# Reading a nanobody interface with a TonB-dependent receptor

The target is a TonB-dependent receptor from Alphaproteobacteria, or possibly a single domain of it. The site of interest is one face of a helix together with a neighbouring strand, and the binder is a nanobody of 124 residues. Every structure and every effect on binding described here is computed, not measured.

Target sequence: MRASSTDPLSQFTVDVVFFSGTEQFATETYQVSATTWYMAEQQALHMSVGSAYDNSRIPDLSRTANVRAA

Starting nanobody: EVQLLESGGGEVQPGGSLRLSCAASGFTISSYDMSWYRQAPGKQREWVSYILTDGITDYAESVKGRFTISRDNAKNTLYLQMSSLRAEDTAVYYCAKDLISDSRNGRRLESPVWGQGTLVTVKP

Co-folded model of the target and the binder:
């Protein structure tokens, strides 16, 4: 699952869905270069911390990442 | 109780180097994914790098090849070695303890636990 330093990079489209508690309120899409889908999701999760939807006023904020099949 | 204390920031010439440190207390650094972020004036917070519990690292494209994340588990300390610094690297740098929940439906990231930040200024 995890990449090695010699594996080639692929391009992934990753959807990040933001939640307040259990309520979904936004989605952002990221284009990510990574060696595996797992690493692409990891990178997108971290990039999403810089999103305008990552707002300290939002109670119980979280997000999930999913690599888009297409 | 969980605390992250960044240090090592300062002023530096373009092309220079700095090493940032993040001393952790209240938890064992090797048990959590850890990351560095930065925020420049007037900009949104930007992810810089992470190190996963198994030691795998990754970097934002803008710093790849110039920055290195590492940790010293004996000192419970995270590091960011920065080299070939540029004016656009000027920012407050934050250490973060990542709050990730695993489930069979995917990974969820909650808001990280943040340090107070350390200012890095790269002179124009």
């Amino acid at each position: 699952m995890r990449a090695s330093s010699t594996d080639p990079l692929s391009q992934f489209t990753v959807d990040v869905v933001f939640f307040s508690g259990t309520e979904q309120f936004a989605t952002e899409t990221y284009q990510v270069s990574a060696t595996t889908w797992y690493m692409a999701e990891q990178q997108a999760l971290h990039m999403s911390v810089g999103s305008a939807y990552d707002n300290s006023r939002i109670p119980d904020l979280s997000r999930t990442a999913n690599v888009r099949a297409a | 109780e969980v605390q992250l204390l960044e240090s090592g920031g300062g002023e530096v010439q373009p092309g220079g180097s700095l090493r940032l440190s993040c001393a952790a207390s209240g938890f064992t650094i090797s048990s959590y994914d850890m990351s560095w972020y930065r925020q420049a004036p007037g900009k949104q917070r930007e992810w810089v790098s992470y190190i996963l519990t198994d030691g795998i690292t990754d970097y934002a494209e803008s710093v790849k090849g110039r920055f290195t994340i590492s940790r010293d588990n004996a000192k419970n300390t995270l590091y960011l070695q920065m080299s070939s610094l540029r004016a656009e690297d000027t920012a407050v740098y934050y250490c973060a303890k990542d709050l990730i929940s695993d489930s069979r439906n995917g990974r969820r990231l909650e808001s990280p636990v943040w340090g107070q930040g350390t200012l890095v200024t790269v002179k124009p």

Residues are numbered sequentially along each chain, not by an antibody scheme. In the starting model, the nanobody meets the target helix, Y38 to G50, with framework residues Y37, Q44, W47 and W114, and with Y50, I56 and D58 from its second binding loop, CDR2. Its third loop, CDR3, touches the helix too and reaches across to the target strand around R63.

Each round makes one substitution in the parent sequence, meaning the best design so far.

## Round 1: D58Y

Is D58Y likely to be harmful to binding? Yes, it is predicted to be very harmful. In the parent sequence, D58 of CDR2 forms a hydrogen bond with target Q43, whereas the tyrosine variant cannot be placed on the target with confidence. A short carboxylate is a good partner for a glutamine amide, and a bulky ring probably cannot reproduce that geometry. D58 stays.

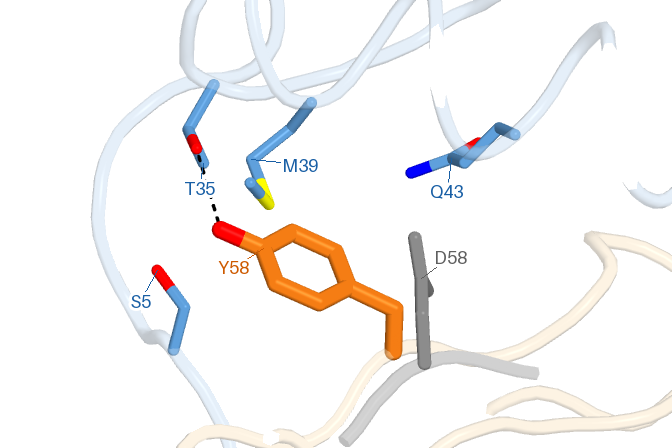
D58Y is shown near target S5, T35, M39 and Q43, with the old side chain gray, the new one orange and the target's residues blue. The close-ups each come from a single predicted structure, whose polar contacts are dashed; some don't hold up in repeat predictions, and the text doesn't count them.

## Round 2: R107K

Could R107K give the binder a tighter hold on the target? No, the predicted hold is far looser. R107, in CDR3, lies against Y38, Q42 and L45 of the target helix, and with lysine no reliable binding arrangement emerges. Since both residues are positive, charge alone is apparently not what this position supplies. The parent sequence is unchanged.

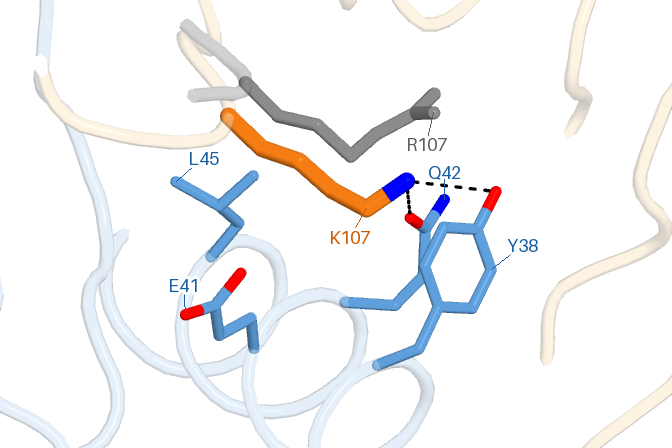
R107K is shown with target Y38, E41, Q42 and L45.

## Round 3: Y50H

Is Y50H likely to make the binder stickier toward the target? No, it is expected to be less sticky. The ring of Y50, in CDR2, rests on target Q42 and H46. Histidine is smaller and more polar, so it may cover that surface less well, although the variant's placement is too uncertain to show this. The substitution is dropped.

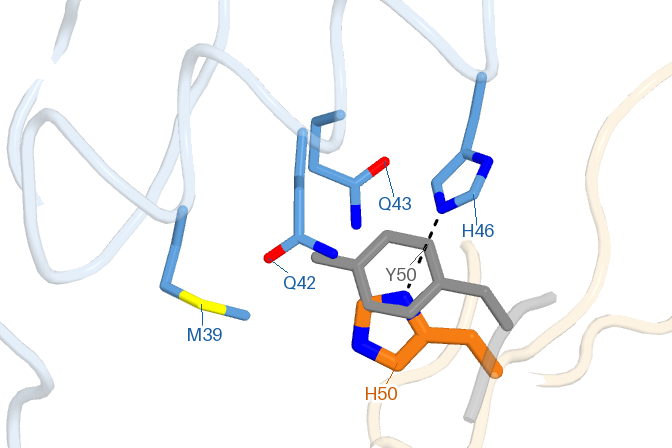
Y50H appears beside target M39, Q42, Q43 and H46.

## Round 4: D33L

Is D33L deleterious to binding of the target? Yes, the prediction is that it is severely so. D33, in CDR1, only grazes target Q42, and the leucine variant has no dependable bound model. So slight a contact does not explain so large a loss, though the aspartate might support the shape of the nanobody's own loops. D33 is kept.

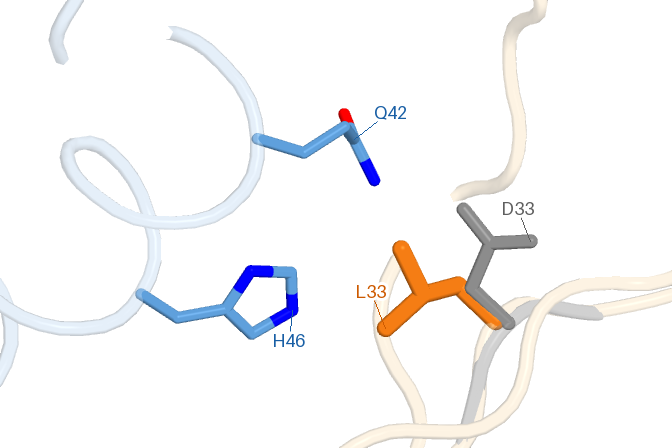
The D33L variant is laid onto the earlier design's pose, next to target Q42 and H46.

## Round 5: R108H

Would R108H help or hurt the interaction with the target? It hurts the modelled interaction. R108, in CDR3, hydrogen-bonds to target S62 and lies along S62 and T64 on the strand. With histidine, it is unclear how the binder sits. A plausible reason is that the short, rigid ring lacks arginine's reach along the strand. The arginine remains.

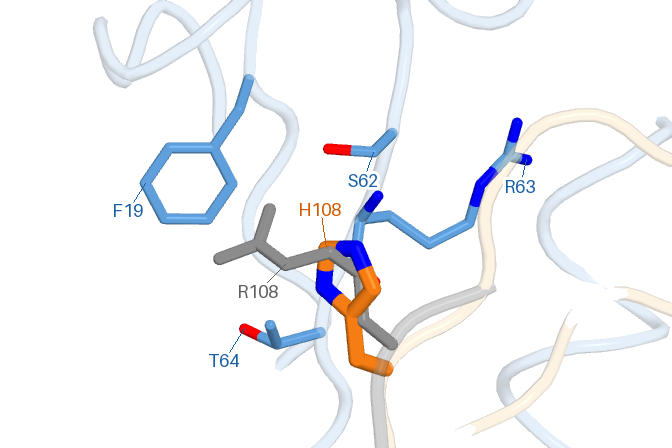
R108H is shown with target F19, S62, R63 and T64.

## Round 6: S35E

Suppose S35E were present. Would the nanobody become a poorer binder? Yes, it is predicted to be a much poorer one. S35, in CDR1, makes only a glancing contact with target H46, and the glutamate variant finds no convincing position on the target. There may be too little room here for a longer, charged side chain, but the contacts do not settle the matter. Serine is retained.

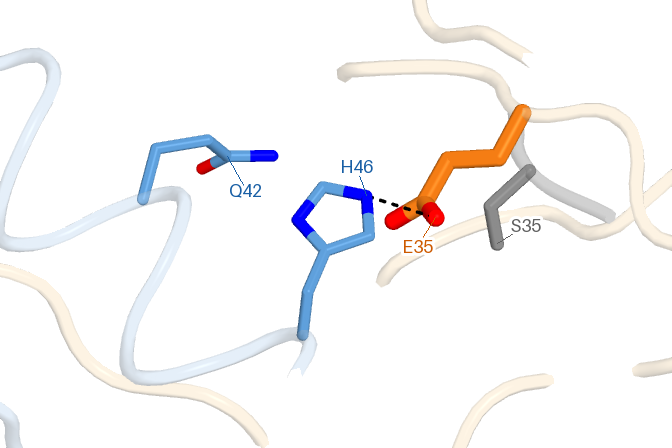
S35E appears near target Q42 and H46.

## Round 7: R107V

Is R107V likely to harm binding? Yes, predicted binding is weaker. Valine gains a backbone-to-backbone hydrogen bond with target A65, but of arginine's partners on the target helix it keeps L45 and loses Y38 and Q42. Its short, branched side chain seems unable to span the patch, and the new bond apparently does not compensate. The starting design is still the parent sequence.

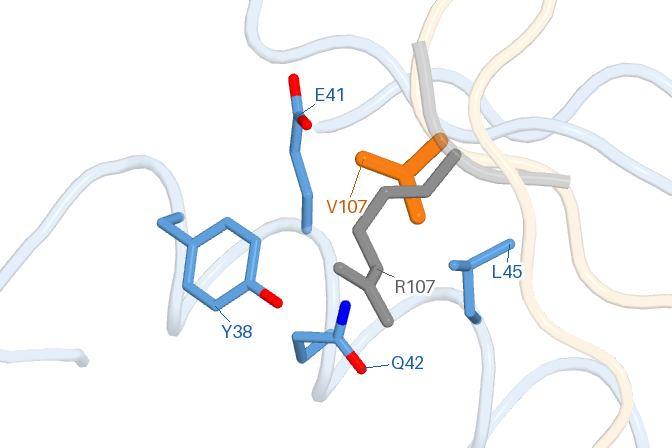
R107V is shown against target Y38, E41, Q42 and L45.

## Round 8: R107L

Could R107L tighten the binder's hold on the target? Yes, the computed hold is tighter. Leucine keeps arginine's contacts with target Y38, Q42 and L45, adds E41, and forms the backbone hydrogen bond with target A65.

Compare the residues tried here. Valine makes the same bond but covers less of the helix, while lysine is long but flexible and charged. The patch seems to prefer a nonpolar side chain with enough reach, which can lie on the target's ring, its leucine and the carbon stems of its polar residues. R107L joins the parent sequence.

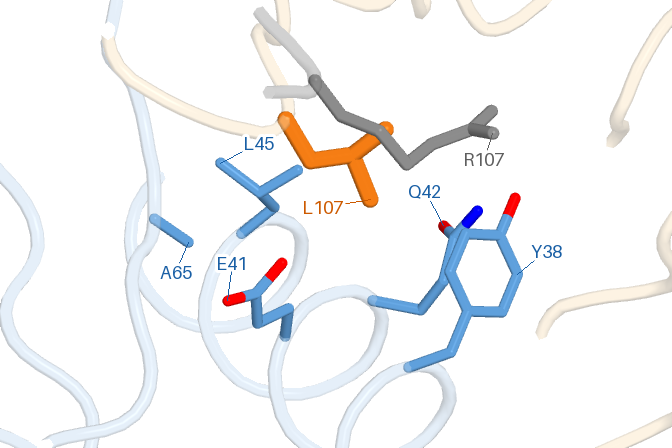
R107L is shown with target Y38, E41, Q42, L45 and A65.

## Round 9: Y50H alongside L107

With L107 in place, is Y50H likely to make the binder stickier? No, it is again predicted to be less sticky. This time the contacts can be read. Where tyrosine rests on target Q42 and H46, histidine rests on Q42 and hydrogen-bonds to H46.

Elsewhere, binder Y37 gains a hydrogen bond to target H46, binder I100 meets target L45, and the backbone of binder G106 bonds to target N66. However, binder D98 loses its hydrogen bond to target H46. That loss, or the smaller ring, may outweigh all the gains, so added contacts need not mean a better design. Y50 stays.

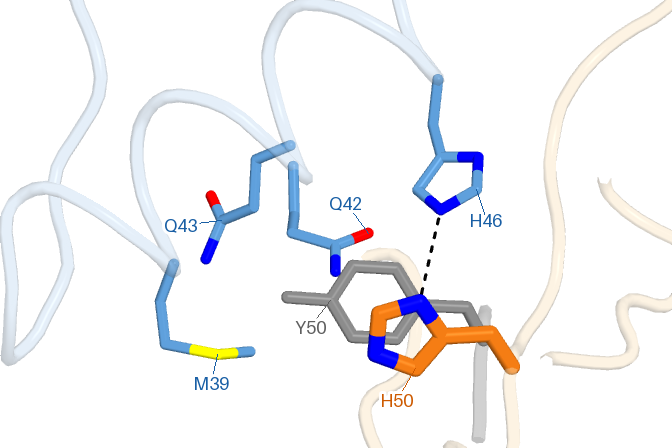
Y50H is shown among target M39, Q42, Q43 and H46.

## Round 10: N105G

Is N105G deleterious to binding? No, it is predicted to be about neutral. N105, in CDR3, touches target T64 and makes backbone hydrogen bonds to T64 and N66. Glycine keeps only the bond to N66, which suggests that the asparagine side chain contributes little. With no clear gain, the parent sequence keeps N105.

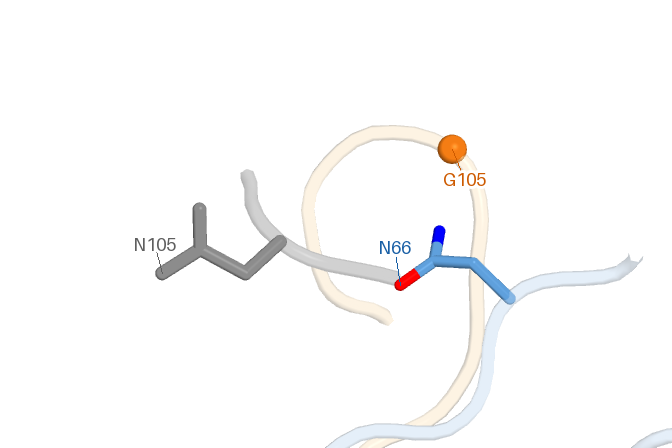
N105G is shown near target N66, with the old binder laid onto the new pose.

## Round 11: R104P

Would R104P help or hurt the interaction? It is predicted to help greatly. Neither arginine nor proline at this CDR3 position makes a lasting contact with the target, so contacts do not explain the gain. Proline restricts the backbone, and one possibility is that it holds the loop in a shape that presents the following residues to the target. R104P is carried forward with R107L.

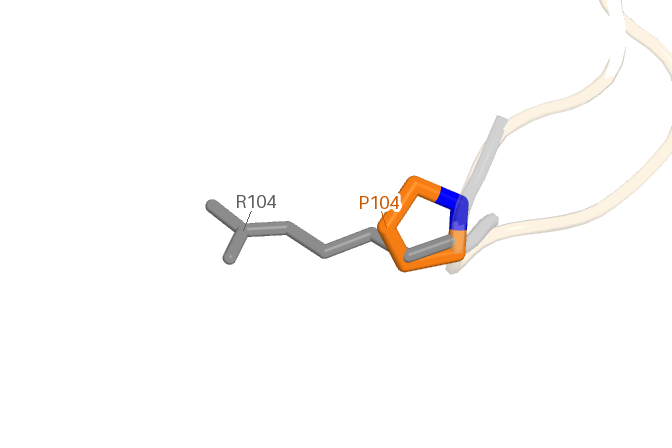
R104P is shown with no target residue close enough to be drawn.

## Round 12: D98L

Suppose the binder carried D98L. Would it bind the target more poorly? Yes, far more poorly, according to the prediction. D98, in CDR3, hydrogen-bonds to target H46, whereas leucine can only lean against it.

Binder I100 gains contact with target L45, but binder Y50 parts from target Q42, binder D58 parts from target M39, and binder N105 loses its backbone bond to target T64. The aspartate and histidine probably form a polar anchor that helps align the wider interface, a job that a nonpolar group of similar size cannot do. D98 is retained.

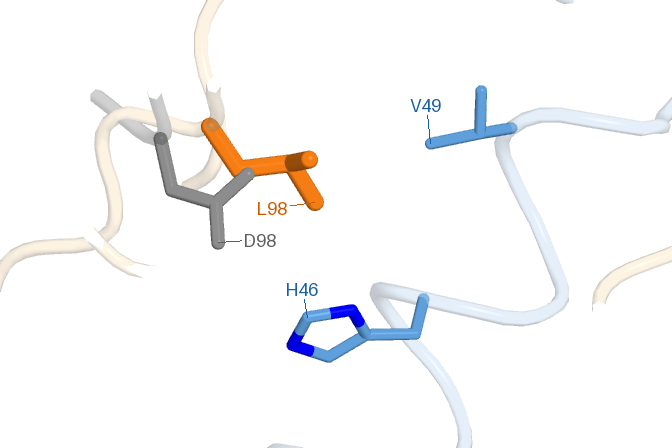
D98L appears beside target H46 and V49.

## Round 13: L109F

Is L109F likely to be harmful to binding? Yes, it is expected to do harm. L109, in CDR3, bridges target L45 on the helix and R63 on the strand, and its backbone hydrogen-bonds to R63. Phenylalanine keeps both neighbours and also reaches target H46 and V49. Yet only the backbone-to-backbone part of the bonding to R63 survives, and binder N105 loses its backbone bond to target T64. The rigid ring may be nudging the loop away from the strand. The substitution is set aside.

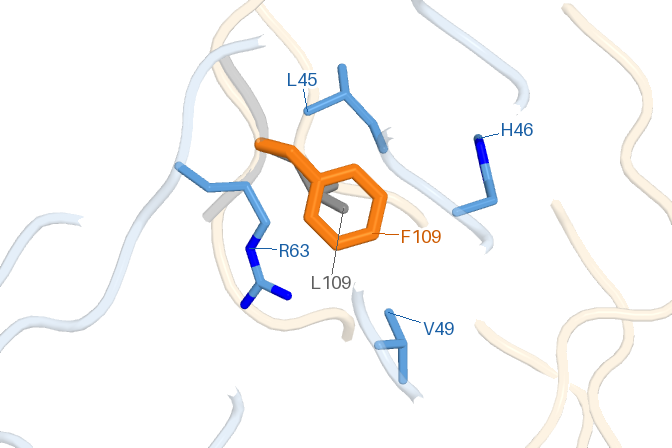
L109F is shown with target L45, H46, V49 and R63.

## Round 14: Y50F

Could Y50F give the binder a firmer hold? Yes, the modelled hold is firmer. In the current parent sequence, Y50 lies on target M39, Q42 and H46, and phenylalanine keeps these while adding Q43. Removing the hydroxyl may let the ring settle closer, or spare the cost of burying a polar group. Together with both histidine results, this points to a preference for a full-sized nonpolar ring. Y50F enters the parent sequence.

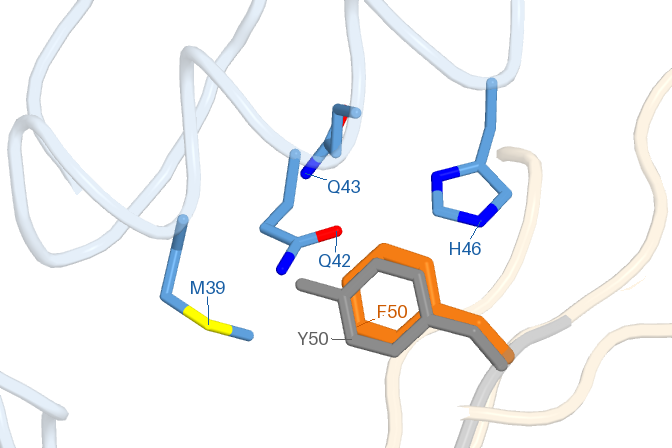
Y50F is shown against target M39, Q42, Q43 and H46.

## Round 15: L109M

Is L109M likely to make the binder stickier toward the target? Yes, it is predicted to be stickier. Methionine preserves leucine's contacts with target L45 and R63, including all the backbone bonding, and extends to target V49. Phenylalanine also reaches V49, but gives up hydrogen bonds along the strand. An unbranched, flexible chain can presumably fill the space without displacing the backbone. L109M is carried forward.

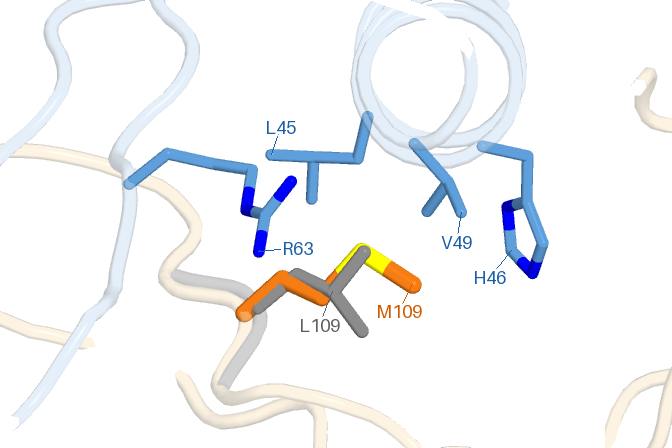
L109M appears with target L45, H46, V49 and R63.

## Round 16: N105S

Is N105S deleterious to binding of the target? No, its computed effect is roughly neutral. Serine gives up asparagine's contact with target T64 and keeps the backbone hydrogen bond to target N66. As with glycine, the backbone seems to matter more than the side chain at this CDR3 position. The parent sequence stays as it is.

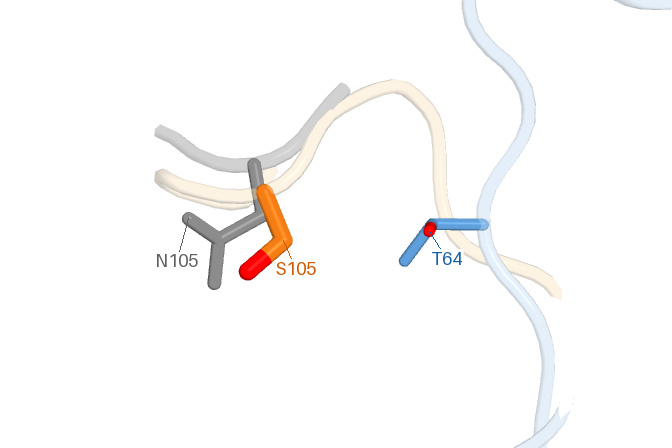
N105S is shown beside target T64.

## The resulting design: Y50F, R104P, R107L and L109M

The best design carries these four substitutions and is predicted to bind far better than the starting nanobody, with a confidently modelled interface.

Final sequence: EVQLLESGGGEVQPGGSLRLSCAASGFTISSYDMSWYRQAPGKQREWVSFILTDGITDYAESVKGRFTISRDNAKNTLYLQMSSLRAEDTAVYYCAKDLISDSPNGLRMESPVWGQGTLVTVKP

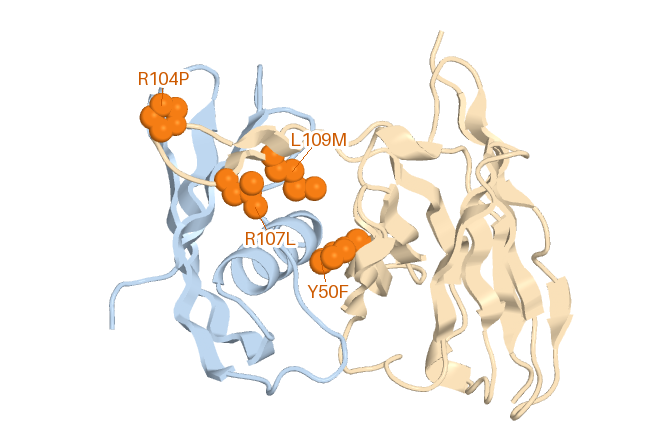
The whole final complex is shown with the target pale blue, the binder pale orange and the side chains that differ from the start as orange spheres.

## What does this target want from a binder?

Along the target helix, the predictions favor nonpolar side chains of well-matched shape. Binder F50 covers target M39, Q42, Q43 and H46, binder L107 covers target Y38, E41, Q42 and L45, and flexible binder M109 links target L45 and V49 to R63. The framework aromatics Y37, W47 and W114 complete this surface, though no round tests them.

The predictions also favor keeping two polar anchors, binder D98 to target H46 and binder D58 to target Q43. Along the target strand they favor backbone hydrogen bonds, from binder positions 105, 107 and 109 to target N66, A65 and R63 respectively. Proline is preferred at binder position 104, perhaps because it steadies this loop, while 105 accepts asparagine, glycine or serine about equally.

On the binder, the predictions argue against trading the anchors for tyrosine at 58 or leucine at 98, and against histidine at 50 or 108, lysine or valine at 107, and phenylalanine at 109. They also favor keeping D33 and S35, where leucine and glutamate respectively carry a large predicted cost even though the original residues hardly meet the target.